# Mutating a nanobody against a Flavobacteriaceae antibiotic biosynthesis monooxygenase

The target is an antibiotic biosynthesis monooxygenase from Flavobacteriaceae.

Target sequence: MIMEIMVKFELSAQENHIENIKVFFEKILQDTRDFDGCTGAQVSRSEQNPDKIVLIEYWESDTHFQKYLDWRKQTGDFNTLGSMLTTDPDIQIFELITTA

Starting nanobody, numbered sequentially along the chain: QVQLQESGGGLVQAGGSLRLSCAASGNTFGIDYTGWYRQAPGKERELVASISSGGSTNYADSVKGRFTISRDNAKNTVYLQMNSLKPEDTAVYYCAALILRRGPTNSRTYIYTVYWGQGTQVTVSS

Computed backbone of the complex, before any changes:
């Protein structure tokens, strides 16, 4: 049985890099959405802590997400993102309980 | 902990060549990806070339056909051969290494870490 997942990336932006991170995601998120098995991707910024950014991705399975990660590693985009953050990203995987 | 040390930068005339080295030391097990980035004054850091643990390479359009990335696993070293250098290639060149792996099963996480070198200056005079 294939189980759909949500993946949450929590990012802490360097003080002067919020706009650069926005432009970065504007460039790359369509590739994420177009990748086999992706059913959605959205990035949002916390109103209460404006350096905190959350990326939510939906995938048809953990295997689809792992193939995407392997591909994204090769583009260098993860290294580029990391250069704009104060800490390593927090990445957590959730099983999707409902799609209603 | 991974430490990266760049070397091989310097001053070169346009049309010349340089080879950059990125030596990795420390706990280098599990490096998934090594890339060269560059930053010219007043510009953002940009990817130049990269090589995955499996040997797949990627290049920025501005350097395709002129630069070659390669790896010597015995020395834990990644190289950037830069040929036909132009003044616009002038920048500080940084080596970066990515580890991205599944965390412990009961935490349901990934470990994402990027290590950066301190950079080496490349100056191409006309």
């Amino acid at each position: 049985m294939i189980m759909e997942i949500m993946v949450k990336f929590e990012l802490s932006a360097q003080e002067n890099h919020i706009e650069n991170i926005k432009v970065f995601f504007e460039k790359i998120l369509q590739d994420t959405r177009d990748f086999d098995g992706c059913t959605g991707a959205q990035v949002s910024r916390s109103e209460q802590n404006p350096d905190k950014i959350v990326l939510i991705e939906y995938w048809e399975s953990d295997t689809h997400f792992q193939k995407y990660l392997d591909w994204r590693k090769q583009t260098g985009d993860f290294n580029t993102l990391g250069s704009m953050l104060t800490t390593d990203p927090d990445i957590q995987i959730f099983e999707l309980i409902t799609t209603a | 902990q991974v430490q990266l040390q760049e070397s091989g930068g310097g001053l070169v005339q346009a049309g010349g060549s340089l080879r950059l080295s990125c030596a990795a030391s420390g706990n280098t097990f599990g490096i998934d990806y090594t890339g060269w980035y560059r930053q010219a004054p007043g510009k953002e850091r940009e990817l130049v070339a990269s090589i995955s643990s499996g040997g797949s390479t990627n290049y920025a359009d501005s350097v395709k056909g002129r630069f070659t990335i390669s790896r010597d696993n015995a020395k834990n070293t990644v190289y950037l051969q830069m040929n036909s250098l132009k003044p616009e290639d002038t920048a500080v060149y940084y080596c970066a290494a990515l580890i991205l792996r599944r965390g412990p099963t009961n935490s349901r996480t990934y470990i994402y870490t990027v290590y950066w070198g301190q950079g080496t200056q490349v100056t191409v005079s006309s």

Every structure and binding outcome here is predicted, and none has been measured.

## Trial 1

The mutations are D to G at position 32 in CDR1 and, in CDR3, A to F at 97, Y to S at 110 and Y to H at 112. Predicted affinity falls. Neither this variant nor the starting design docks convincingly, so contacts cannot explain the drop.

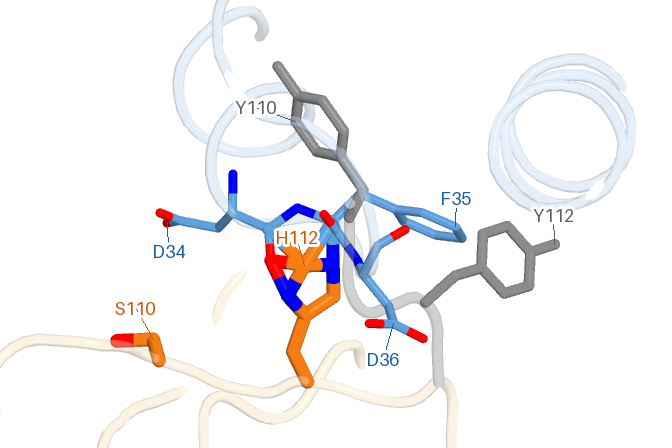
Y to H at 112 and Y to S at 110 near target D34, F35 and D36, with the old binder laid onto the new pose (old side chains gray, new ones orange, target residues blue). Only one of the repeated predictions is pictured each time, with dashes for its possible hydrogen bonds; the text counts only contacts that most of the models share.

## Trial 2

With Y to W at position 110 alone, predicted affinity is about level. The larger aromatic ring leaves the binding mode unresolved, and the starting design remains the current lead.

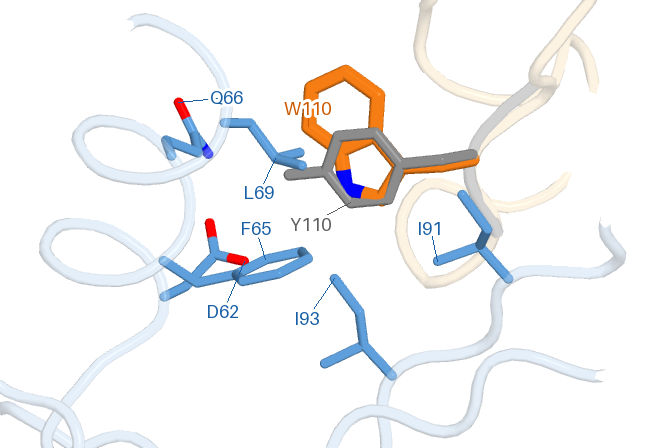
Y to W at 110, with target F65, L69, I91 and I93.

## Trial 3

This trial combines D to E at position 32, S to R at 56 in CDR2 and V to I at 114 in CDR3. Predicted binding hardly changes. There is still no reliable interface to interpret, and none of the mutations is kept.

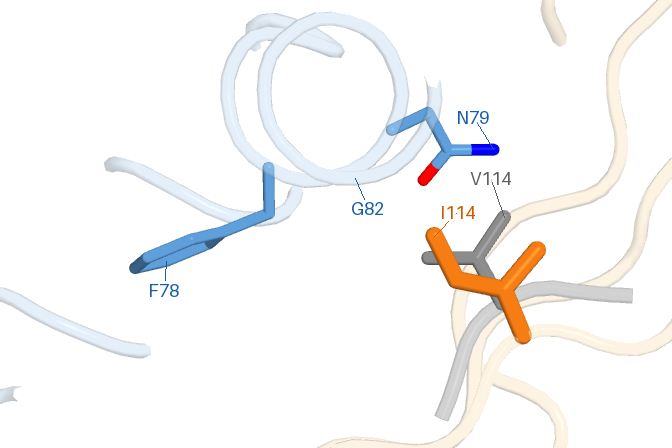
V to I at 114, with target F78, N79 and G82.

## Trial 4

Next come Y to L at position 33 in CDR1, plus R to S at 102 and R to Q at 108 in CDR3. The variant comes out behind in the prediction. It sheds a ring and two positive charges, but its placement is too uncertain to say which matters.

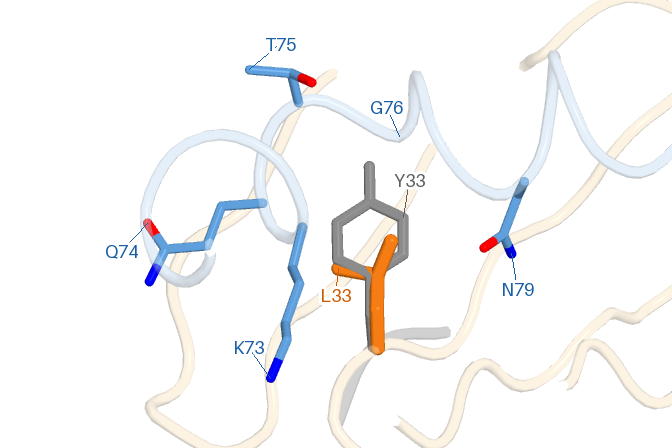
Y to L at 33, with target K73, Q74 and T75.

## Trial 5

CDR3 takes R to H at position 108, T to R at 113 and V to A at 114. Predicted affinity rises sharply, making this the current lead.

The nanobody now has a well-defined position on the target. Its H108 forms a backbone-to-backbone hydrogen bond with target I93. Binder R113 only grazes target D88, and binder A114 lightly meets target N79 and D88. These modest contacts suggest that the mutations help the whole loop settle, though none can be credited individually.

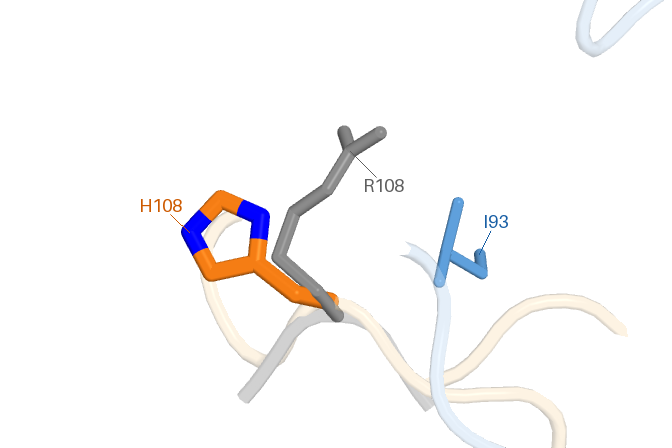
R to H at 108, with target I93.

## Trial 6

P to V at position 104 in CDR3 leaves predicted affinity essentially unchanged. Neither residue makes lasting contact with the target, which may explain the tolerance. Elsewhere, binder N58 gains contact with target Q74, while binder Y110 loses its hydrogen bond to target D62 and its contact with Q66. The current lead stands.

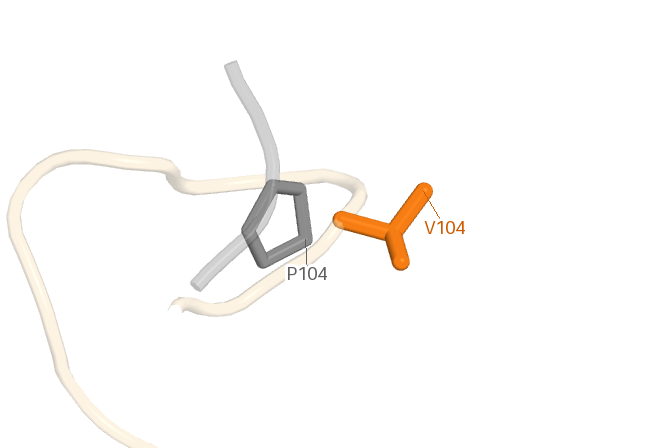
P to V at 104, with no target residue close enough to draw.

## Trial 7

After I to T at position 111 in CDR3, predicted binding is much weaker, and the mutation is dropped. Neither side chain consistently reaches the target, and the only loss is between binder framework L47 and target T75, so the contacts explain little. Isoleucine may support the loop's shape in a way that the smaller, polar threonine cannot.

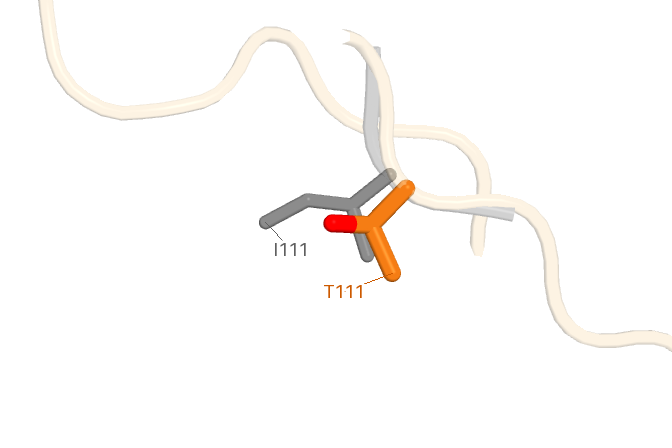
I to T at 111, with no target residue within drawing range.

## Trial 8

The mutations are S to A at position 50 in CDR2 and, in CDR3, L to I at 100, Y to A at 110 and Y to K at 112. Predicted affinity falls steeply, and the variant no longer docks reliably.

In the current lead, L100 rests against target L69, K73 and F78. Binder Y110 covers target F65, L69, I91 and I93, and binder Y112 lies against target F78, D88 and P89. Much of this surface is hydrophobic, so removing one ring and replacing another with a charge plausibly spoils the fit, although the four effects cannot be separated.

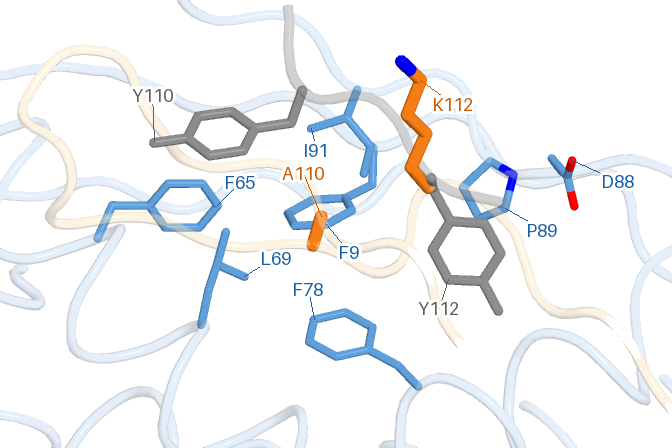
Y to A at 110 and Y to K at 112, laid onto the earlier design's pose, with target F65, L69, F78 and I91.

## Trial 9

T to I at position 109 in CDR3 comes out far behind in the prediction. Binder T109 only brushes target I91, Q92 and I93, yet with isoleucine the defined binding mode disappears. Its neighbors H108 and Y110 pair with the target strand's backbone, so a bulkier, nonpolar residue between them may disturb that pairing. The threonine stays.

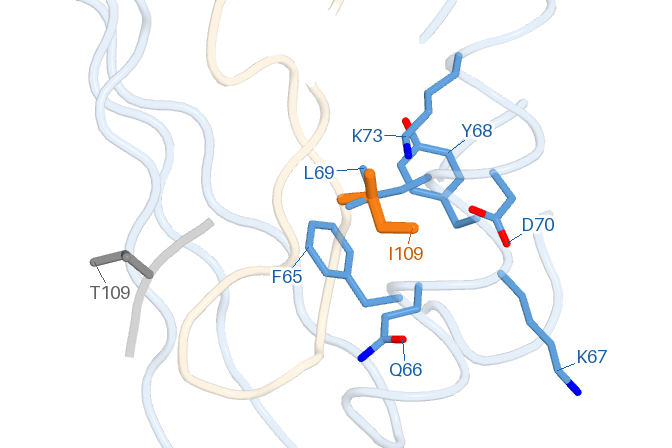
T to I at 109, laid onto the earlier design's pose, with target F65, Q66, L69 and K73.

## Trial 10

With Y to E at position 33, predicted affinity is higher, and the variant becomes the current lead. Glutamate lies against target K73 and Q74, just as tyrosine did. Hydrogen bonds involving backbone atoms appear between binder S56 and target Q74, and between binder Y112 and target G82. Removing the bulky ring may let the docked nanobody seat better. Although target K73 is positive, no salt bridge to the new glutamate appears.

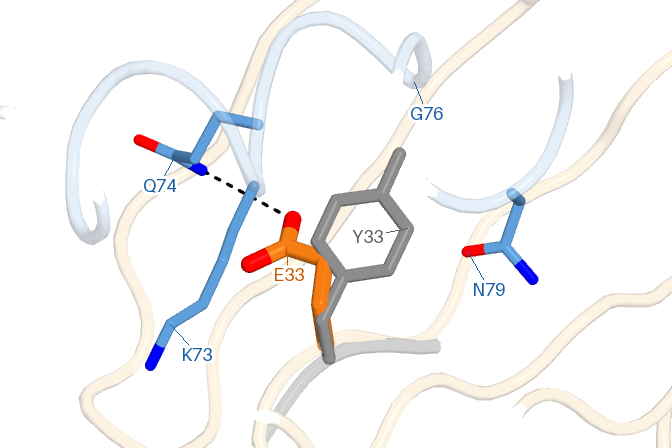
Y to E at 33, with target K73, Q74, G76 and N79.

## Trial 11

This variant carries S to G at position 50 and, in CDR3, L to G at 98, L to W at 100 and R to K at 102. Predicted binding is far weaker, with no dependable placement on the target.

The current lead's L98 and L100 both press against target K73 and F78. Glycine could leave a hole there, while tryptophan could overfill the space. The mutations also remove the binder S50 hydroxyl that bonds to target Q74's backbone and replace the arginine paired with target D62. Any of these could contribute.

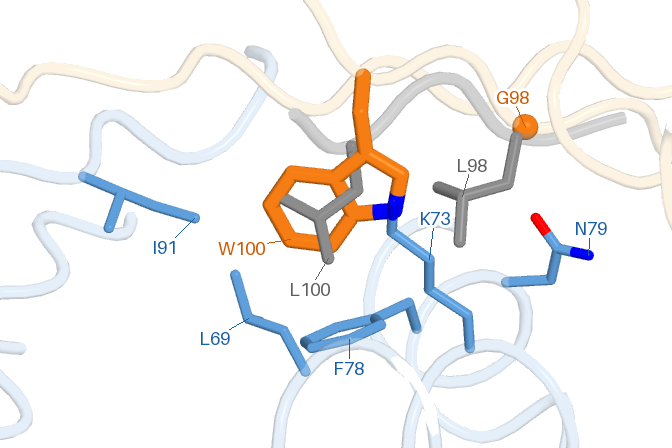
L to W at 100 and L to G at 98, with target L69, K73 and F78.

## Trial 12

Here the mutations are L to D at position 100, Y to W at 112 and R to Y at 113. Predicted affinity is much lower, and the docking again becomes uncertain. Aspartate would put a charge against hydrophobic target L69 and F78. Tryptophan lacks the hydroxyl with which binder Y112 bonds to the target backbone, and tyrosine cannot keep binder R113's salt bridge to target D88. Each is a plausible cost, and none is carried forward.

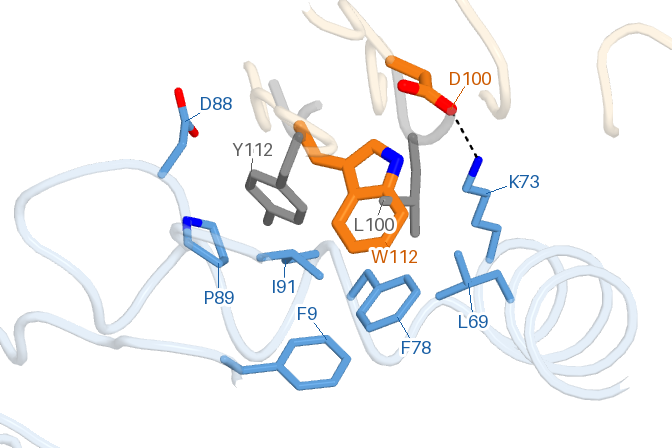
Y to W at 112 and L to D at 100, with target L69, F78, D88 and P89.

## Trial 13

This trial makes E to I at position 33, P to V at 104, H to D at 108 and Y to M at 112. Predicted affinity rises, and all four enter the current lead.

Binder I33 and D108 keep their predecessors' contacts, while V104 stays clear of the target. Binder M112 gives up tyrosine's hydrogen bonds and its contact with target D88, but retains target F78 and P89 and reaches I91. A flexible, nonpolar chain may suit that patch, though its effect is not isolated.

Contacts also shift around target N79, which gains binder L98, A114 and a hydrogen bond from framework W116 while losing binder Y37. Binder L47 leaves target G76, and binder S56 loses its bond to target Q74.

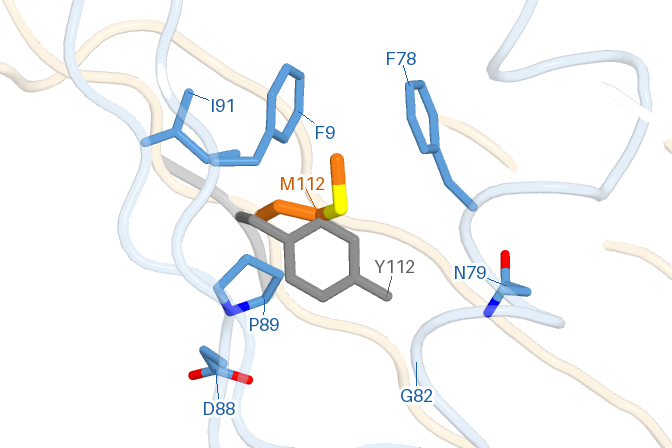
Y to M at 112, with target F78, P89 and I91.

## Trial 14

I to T at position 33 comes out about even in the prediction, so the current lead keeps isoleucine. Threonine makes only glancing contact with target K73 and Q74, and binder L98 leaves target N79. The contacts just lost by binder Y37, L47 and S56 return, perhaps compensating. Close hydrophobic contact at position 33 therefore seems optional.

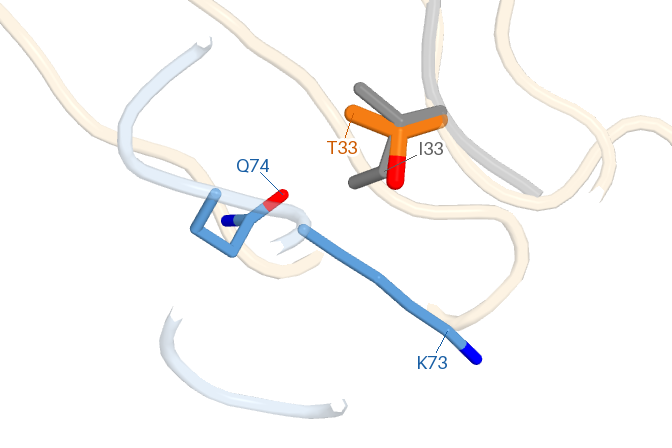
I to T at 33, with target K73 and Q74.

## Trial 15

CDR3 receives L to F at position 98, S to D at 107, D to R at 108 and Y to F at 115. Predicted affinity falls a long way.

Binder R108 keeps the backbone bond to target I93, but binder F98 misses target K73, and the light contacts at 107 and 115 vanish. Target N79 also loses binder A96, A97 and A114. The larger ring at 98 may displace the base of the loop, though the charge changes could matter too.

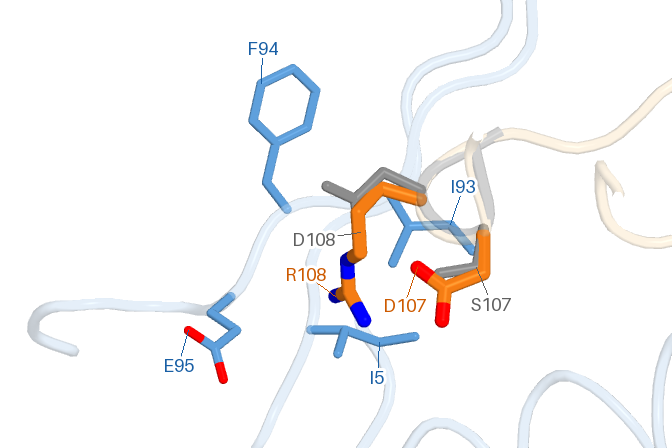
D to R at 108 and S to D at 107, with target I5, I93, F94 and E95.

## Trial 16

The mutations are R to E at position 102, D to H at 108 and M to W at 112. Predicted binding is weaker than for the current lead.

The salt bridge from binder R102 to target D62 gives way to neighboring negative charges, a likely penalty. Binder H108 preserves the backbone bond. Binder W112 keeps methionine's partners and adds target D88, but its bulk may shift the nearby leucines: binder L98 loses target K73 and N79, and binder L100 loses target L69.

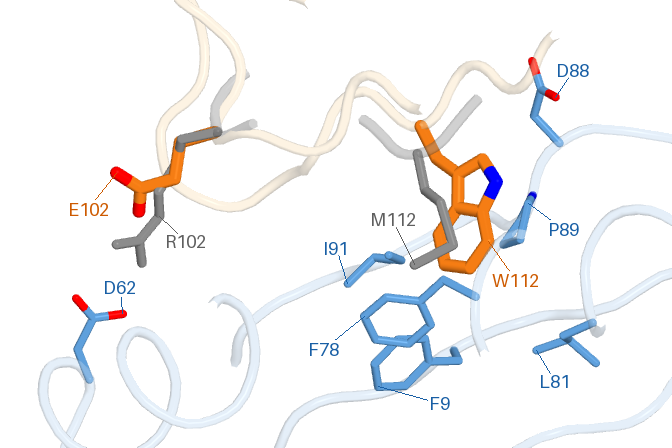
M to W at 112 and R to E at 102, with target D62, F78, D88 and I91.

## What the predictions favor

The best design overall comes from trial 13, with predicted affinity far higher than at the start. It carries I33, V104, D108, M112, R113 and A114.

Final sequence: QVQLQESGGGLVQAGGSLRLSCAASGNTFGIDITGWYRQAPGKERELVASISSGGSTNYADSVKGRFTISRDNAKNTVYLQMNSLKPEDTAVYYCAALILRRGVTNSDTYIMRAYWGQGTQVTVSS

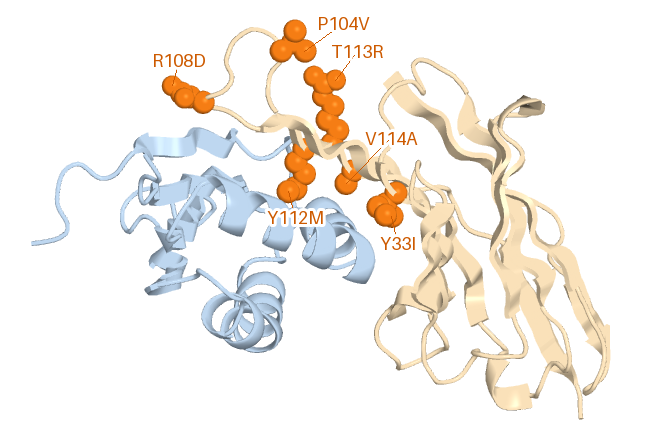
The whole final complex, with the target pale blue, the binder pale orange and side chains that differ from the start as orange spheres.

The predictions favor a CDR3 that covers the target's hydrophobic F65, L69, F78, P89, I91 and I93. Leucines at binder positions 98 and 100, tyrosine at 110 and methionine at 112 supply that cover, although the evidence comes from combined mutations. Binder 108 and 110 also pair with target I93 and I91 through the backbone, and the bond at 108 survives with H, D or R.

Around this core, the predictions favor complementary charges: binder D32 with target K73, framework E44 with target K27, R102 with target D62, and R113 with target D88. Polar binder residues Y37, S50 and N58 bond to the target backbone at G76 or Q74, while small A96, A97 and A114 join framework W116 around target N79. Binder position 104 accepts P or V, and 33 accommodates E, I or T.

The predictions argue against charges or large size changes in the hydrophobic core, and against an acid facing target D62. They also favor keeping binder T109 and I111, since a single mutation at either sharply lowers predicted affinity despite little or no direct contact with the target.